Varying an antibody Fv against the C-terminal domain of Cactin

The target is a eukaryotic protein containing the C-terminal domain of the splicing factor Cactin. Its site consists of neighboring strands and the loops around them, where hydrophobic side chains and exposed backbone lie among several lysines. Nothing here was tested at the bench: the structures and all effects on binding are computed.

Target sequence: MGELEKEEEMIKGESKKGMGENEEKFNEEVNLDKKYAWNNKYKPRKPKYFNRVHTGYEWNKYNQTHYDHDNPPPKTVQGYKFNIFYPDLIDKSKAPGFKIQKTDNPDVCILRFVAGPPYEDIAFKIVNREWEHSHKKGFKCTFERGIFHLWVNFKRMRYRR

Starting design: VH: QVQLVQSGAEVKKPGSSVKVSCKASGGDFDDYDESWVRQAPGQGLEYLGYIDPLISLKRYNQKFKGRVTITADKSTSTAYMELSSLRSEDTAVYYCARIDEVIGRGEEEDYWGQGTMVTVSS VL: DVVMTQSPLSLPVTLGQPASISCRSSQSLNESLPGNSPYWFQQRPGQSPRRLIYKISNRDSGVPDRFSGSGSGTDFTLKISRVEAEDVGVYYCMQYNHNSDTFGQGTKLEIK

In silico complex, binder last:
Amino acid sequence: MGELEKEEEMIKGESKKGMGENEEKFNEEVNLDKKYAWNNKYKPRKPKYFNRVHTGYEWNKYNQTHYDHDNPPPKTVQGYKFNIFYPDLIDKSKAPGFKIQKTDNPDVCILRFVAGPPYEDIAFKIVNREWEHSHKKGFKCTFERGIFHLWVNFKRMRYRR
Amino acid sequence: QVQLVQSGAEVKKPGSSVKVSCKASGGDFDDYDESWVRQAPGQGLEYLGYIDPLISLKRYNQKFKGRVTITADKSTSTAYMELSSLRSEDTAVYYCARIDEVIGRGEEEDYWGQGTMVTVSS
Amino acid sequence: DVVMTQSPLSLPVTLGQPASISCRSSQSLNESLPGNSPYWFQQRPGQSPRRLIYKISNRDSGVPDRFSGSGSGTDFTLKISRVEAEDVGVYYCMQYNHNSDTFGQGTKLEIK
């Protein structure tokens, strides 16, 4: 029972960091029907998480001429902050990883996190846009104190007619 | 170490069908996604399709749409590729493979079956 | 609909010398989420293919450091700094996207 309280404390700690003006919790989880080779040694369980999605206006050249502050364009997803909690990961010498899988909808992909026992893989349906990989533009991919962080902003979309 | 073992060679007549199996074993066996690739004698590699039943995804090369069916049986860890309406130009070695990557762990490798020769002749 | 074009298609090389294989795509390959950046495969005689490089320049586990990949846009290159006898085989570039995956025609590397 102490492990569940620890995870709840991690969630509470993350939620205390607040929510930006255009940020919301993100819970678009995809169920995986996966069996784990190690389940006879460890009972598989999903990691807890506290994820954020942020939205905003695309102020490209087209939208600058057709919209203004009082009549803004539709909001689009600008990026995500994934925070996945792995406090009981058996092999802490290997950081968690992720993979991205295409779907039959080109605008959507599946982001799947992989860590190892006792944790199940966990997956999310996300917008399929090109990522900014520069740390200075907000990219973060770290594993610290049992928390795997994957923070991404999308590259600025070029105007299309 | 993951191993992909395919069914044996087949000789088929034009107009018939073939079903090649690919059984995964060993290692950390925890995924069901499989790519299928073929190679005609003396020719290059040609992609057929992909399956990942964990996310309900099937993708087929449009060249083979309607003739290729890829399925998976999670209980036996076996994927299947079925090619119907066989023609002589379908004579090839057929491979199953896992060609994916997990970013952030740095230990990437692919896995291929040994290949299955399918000969289509009159 | 992306076509991958390799050159040369045949590459005789003296042992110990460098080798370079070019792959050109019919469309620009942007690095989106591990999207349409090319992979490089090696197929030794009588064997199944094996991936050498993923996402332009990342070597797979166990691939010797004499293999390197580079490129951007439509032009990509696989280099072998010093060819060894075990490098004989056919090399393929591959791209994938949401429509389909496509291979180049292959480059047969032979020792002179």

Binder residues are marked HC (heavy chain) or LC (light chain) and numbered sequentially along each chain, not by an antibody scheme. Unmarked residues belong to the target. At the start, CDR-H3 lies against Pro96 to Lys99, CDR-H1 and CDR-H2 reach Lys34, Ile110 and Arg112, and the light chain touches Ile100 and Lys102. Each trial alters the parent, meaning the best design so far, and its replacements are kept only if the prediction improves.

Trial 1 combines HC I103F with LC E31P. HC Ile103, in CDR-H3, rests on Phe98 and shares a backbone hydrogen bond with it, while LC Glu31, in CDR-L1, grazes Glu130. Relative to the parent, the pair probably disfavors complex formation in the model. The phenylalanine keeps both interactions, the proline has no stable partner, and HC Arg105 loses Gly97. Either replacement could be responsible.

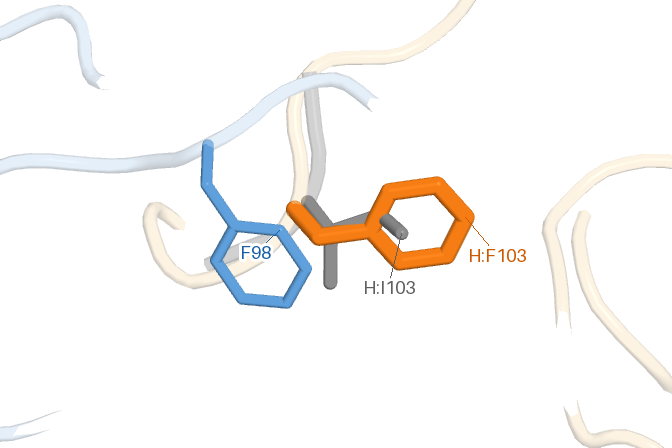
HC I103F beside Phe98, with the old side chain gray, the new one orange and the target blue. Dashes in these pictures mark polar contacts in a single prediction; only those that persist from model to model count as bonds in the text.

Trial 2 makes LC Y96D in CDR-L3, where the tyrosine lies against Lys102. If we introduce it, what we see is looser predicted binding. The model cannot place the binder reliably, so there are no contacts to explain the result. An acid near a lysine does not guarantee a useful salt bridge.

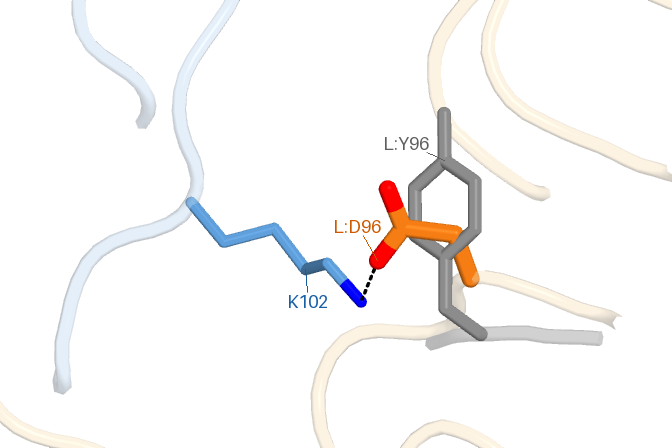
LC Y96D with the target's Lys102.

Trial 3 changes CDR-H2 with HC I55H and HC R59Y. The isoleucine contacts Ile110, and the arginine hydrogen-bonds to the backbone of Thr103. Versus the parent, this variant is predicted to bind worse. Again no dependable structure emerges. A polar histidine may suit Ile110 poorly, but its effect cannot be separated from the loss of the arginine.

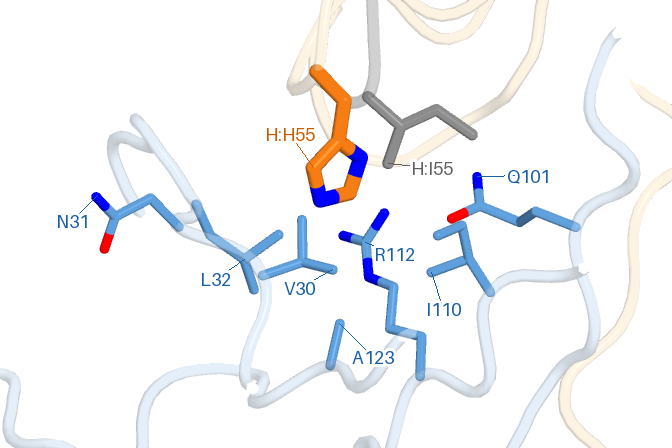
HC I55H among target residues including Val30, Gln101, Ile110 and Arg112.

Trial 4 makes HC D52S, replacing a CDR-H2 aspartate that hydrogen-bonds to Gln101. In the model this seems to favor complex formation, and the variant becomes the parent. The serine only brushes Gln101, while LC Asn30 gains a contact with Glu130. The local contacts do not explain the gain. One possibility is that a small neutral side chain costs less than a carboxylate to withdraw from water.

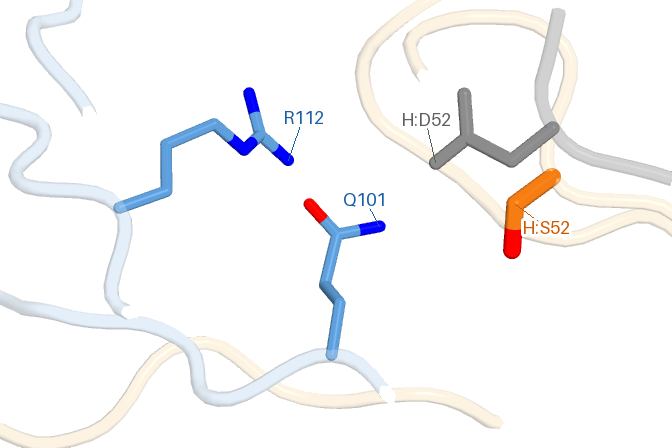
HC D52S with the target's Gln101 and Arg112.

Trial 5 pairs HC R105V with LC Y96Q. The CDR-H3 arginine lies along Pro96, Gly97 and Ala115 and hydrogen-bonds to the backbone of Val114 and Ala115. The tyrosine contacts Lys102 and bonds to it through its own backbone. With both replaced, predicted binding is much looser. The valine scarcely reaches Gly97, and the glutamine still touches Lys102 but without the bond. Valine lacks arginine's length and hydrogen-bond donors, which plausibly contributes to the loss.

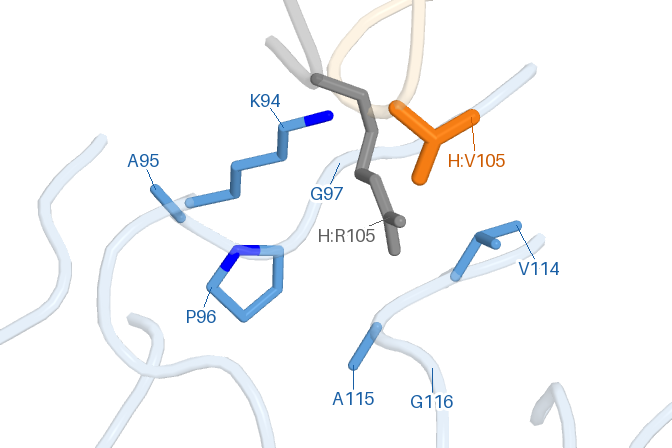
HC R105V near the target's Lys94 to Gly97 and Val114 to Gly116.

Trial 6 tries HC E101W and HC R105Y in CDR-H3. The glutamate skims Lys99, and the arginine holds the backbone as just described. Versus the parent, the pair is expected to bind worse. Tryptophan also just skims Lys99, and tyrosine hardly meets Gly97. Aromatic bulk appears to be no substitute for the arginine's hydrogen bonds, although the tryptophan may carry its own cost.

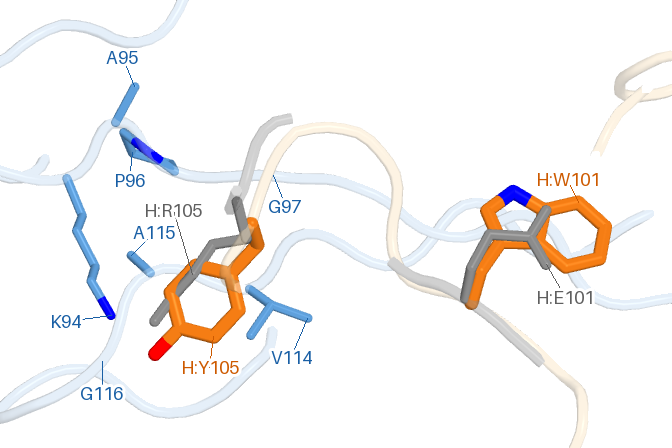
HC R105Y and HC E101W, with target residues including Pro96, Gly97, Val114 and Ala115.

Trial 7 introduces HC G104M and LC Q27T. The CDR-H3 glycine lightly touches Ala95, Pro96 and Gly97, and the CDR-L1 glutamine has no lasting contact. Relative to the parent, the replacements are predicted to disfavor complex formation. The threonine stays off the target. The methionine reaches Val114, but HC Val102 loses Gly97 and Phe98, and HC Arg105 loses Pro96. A side chain here may unseat its neighbors in the loop.

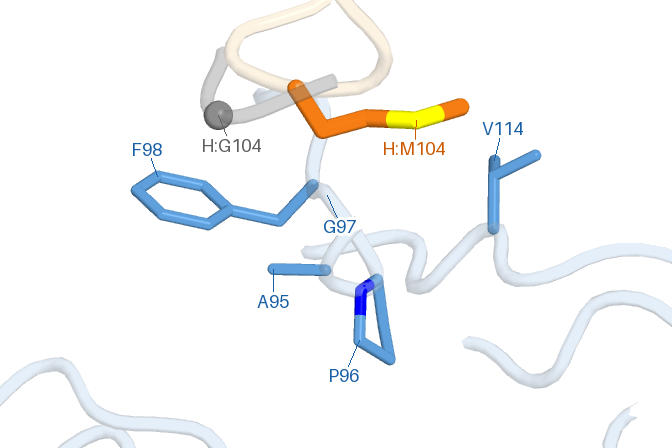
HC G104M with the target's Ala95 to Phe98 and Val114.

Trial 8 joins HC D100A to HC R105V, replacing a CDR-H3 aspartate that forms a salt bridge with Lys99 along with the backbone-binding arginine. If we introduce both, the model shows far looser binding. The alanine makes no stable contact and the valine only glancing ones. The binder shifts, and HC Val102 leaves Gly97 and Phe98. Removing two polar anchors probably lets CDR-H3 slip.

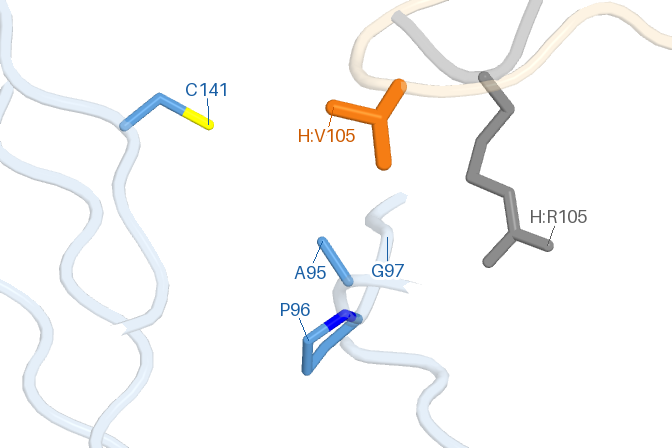
HC R105V near the target's Ala95, Pro96, Gly97 and Cys141, with the old binder laid onto the new pose.

Trial 9 makes HC I103F alone, at the isoleucine that sits on Phe98. Versus the parent, it is predicted to bind worse. The backbone bond and the contact with Phe98 survive, but HC Arg105 loses Pro96 and HC Ile55 loses Gln101. As the arginine also loses a contact in trial 1, the larger ring may disturb how the loop settles.

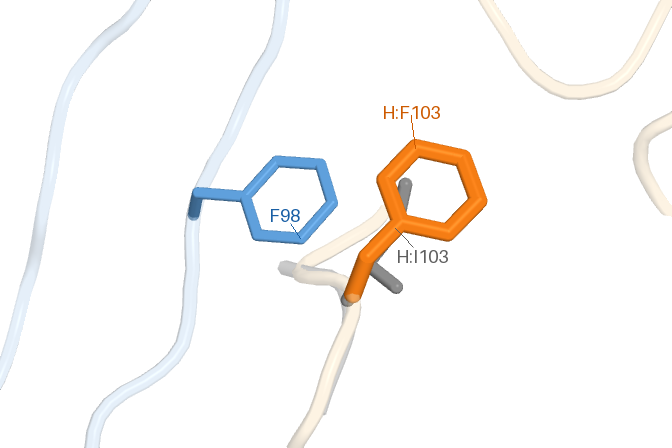
HC I103F against the target's Phe98.

Trial 10 combines HC Y50F and HC V102I. The CDR-H2 tyrosine touches Lys102, and the CDR-H3 valine nestles among Gly97, Phe98, Lys99 and Val114. The pair seems to leave modelled complex formation about unaffected, so the parent stays. Phenylalanine keeps Lys102, and isoleucine keeps every partner except Phe98. Both replacements preserve shape and character fairly well, which probably explains the tolerance.

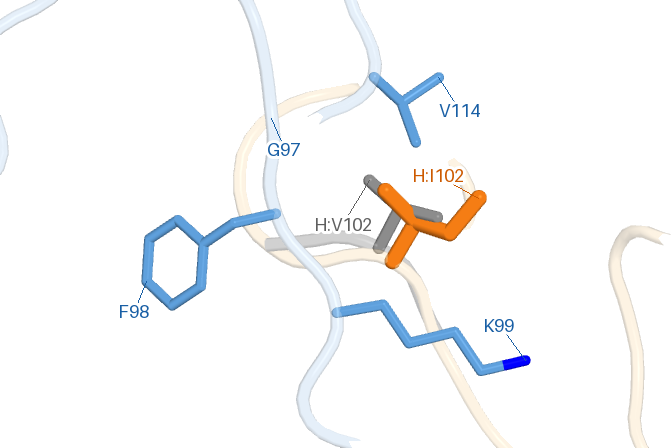
HC V102I with the target's Gly97, Phe98, Lys99 and Val114.

Trial 11 makes HC L54S and HC D100N. The CDR-H2 leucine leans on Leu32, Lys34 and Arg112, and the aspartate pairs with Lys99. If we introduce these, predicted binding holds roughly steady, and the parent is retained. The asparagine lets go of Lys99, while the serine hydrogen-bonds to Arg112 and, backbone to backbone, to Asp33. The new bonds may offset the lost contacts, or the salt bridge may matter little by itself.

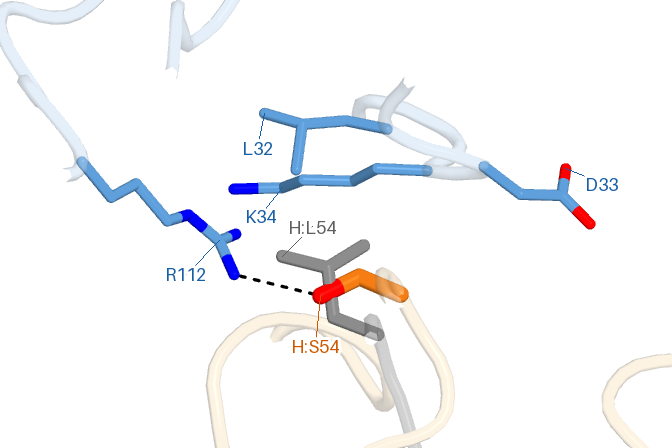
HC L54S with the target's Leu32, Asp33, Lys34 and Arg112.

Trial 12 pairs HC G104L with LC D101T. The glycine grazes Ala95 to Gly97, and the CDR-L3 aspartate grazes Lys102. Versus the parent, the variant binds worse in the model. The threonine remains marginal, and the leucine finds Phe98, but HC Asp100 loses its salt bridge to Lys99. As with methionine, bulk at this glycine seems to gain a contact at its neighbors' expense, though neither replacement is tested alone.

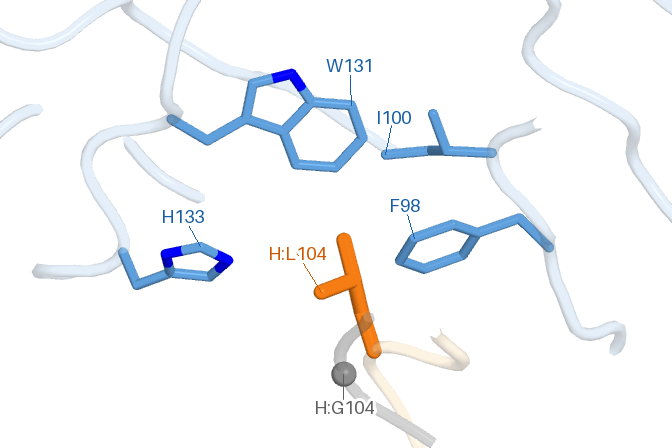
HC G104L near the target's Phe98, Ile100, Trp131 and His133, with the old binder laid onto the new pose.

Trial 13 introduces LC G35T and LC N97T. The CDR-L1 glycine has no regular partner, and the CDR-L3 asparagine only brushes Lys102. Relative to the parent, the pair is predicted to favor complex formation, and both are carried forward. LC Thr35 touches Lys102, Cys109 and Asn128 and hydrogen-bonds to Asn128, while the backbone of LC Thr97 bonds to Lys102. LC Ser32 also gains bonds to Trp131 and Lys155, although HC Arg105 loses Pro96 and Gly97. The likely benefit is a more fully engaged light chain.

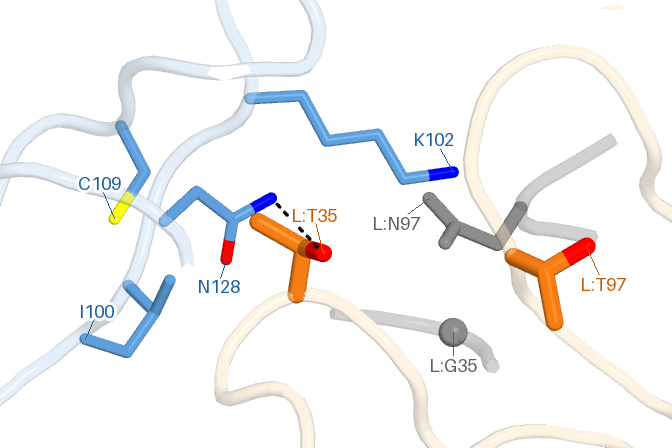
LC G35T and LC N97T near the target's Ile100, Lys102, Cys109 and Asn128, with the old binder laid onto the new pose.

Trial 14 tries HC D33S and LC S32G. The CDR-H1 aspartate is just within reach of Gln101. The CDR-L1 serine contacts Glu130 and hydrogen-bonds to Lys155 and the backbone of Trp131. With these replacements, we see looser computed binding. HC Ser33 stays at the fringe of Gln101, the glycine keeps only the backbone bond, and LC Thr35 loses Cys109. Losing the hydroxyl and making CDR-L1 more flexible may both contribute, as may the missing heavy-chain charge.

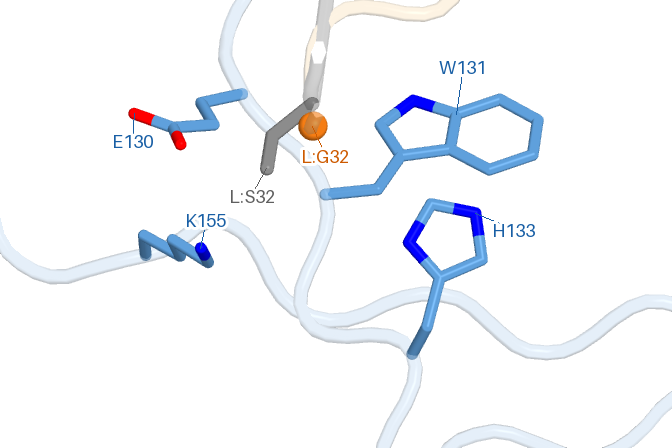
LC S32G with the target's Glu130, Trp131, His133 and Lys155.

Trial 15 combines LC T35S and LC Y96S. The threonine bonds to Asn128 and touches Cys109, and both old residues lie against Lys102. Versus the parent, the pair is predicted to bind better, and it is kept. LC Ser35 retains just the Asn128 bond, while LC Ser96 hydrogen-bonds to Lys102 through both backbone and side chain. HC Asp33 and HC Tyr50 gain bonds to Gln101. The tyrosine ring is evidently dispensable in this setting, and a small neutral hydroxyl may suit Lys102 better than the aspartate or glutamine tried earlier.

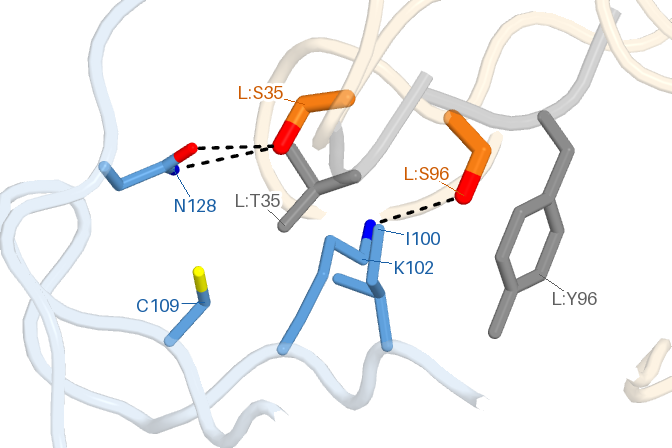
LC T35S and LC Y96S with the target's Ile100, Lys102, Cys109 and Asn128.

The best design overall is that of trial 15, which differs from the start by HC D52S, LC G35S, LC Y96S and LC N97T. It is predicted to bind far better than the start, and its interface is modelled with confidence.

Final design: VH: QVQLVQSGAEVKKPGSSVKVSCKASGGDFDDYDESWVRQAPGQGLEYLGYISPLISLKRYNQKFKGRVTITADKSTSTAYMELSSLRSEDTAVYYCARIDEVIGRGEEEDYWGQGTMVTVSS VL: DVVMTQSPLSLPVTLGQPASISCRSSQSLNESLPSNSPYWFQQRPGQSPRRLIYKISNRDSGVPDRFSGSGSGTDFTLKISRVEAEDVGVYYCMQSTHNSDTFGQGTKLEIK

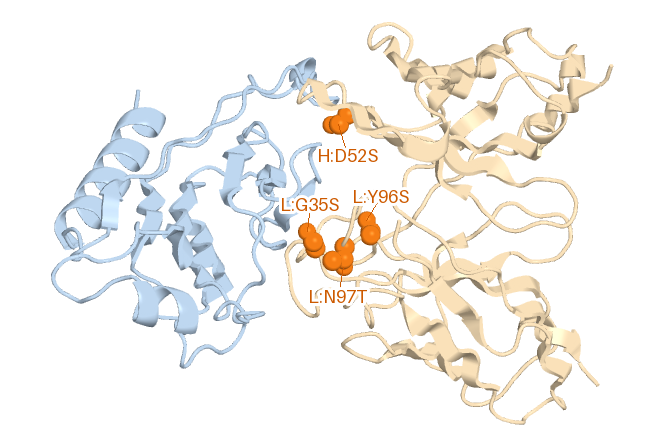
The whole final complex, with the target pale blue, the binder pale orange and the side chains that differ from the start as orange spheres.

Against this target, the predictions favor a CDR-H3 that lies close along Pro96 to Lys99. That means valine or isoleucine at HC 102, isoleucine at HC 103 against Phe98, glycine at HC 104, and arginine at HC 105 to reach the target's backbone. HC Asp100 pairs with Lys99, though asparagine is tolerated alongside HC L54S. In CDR-H2 they favor serine over aspartate at HC 52, with HC Ile55 on Ile110 and HC Arg59 left in place.

On the light chain, the predictions favor small hydroxyl-bearing residues: serine at LC 32 by Glu130 and Trp131, serine or threonine at LC 35 for Asn128, and serine at LC 96 for Lys102, with threonine beside it. They disfavor phenylalanine at HC 103 and aspartate at LC 96. On the less direct evidence of paired replacements, they also disfavor bulk at HC 104, glycine at LC 32 and, above all, giving up HC Arg105.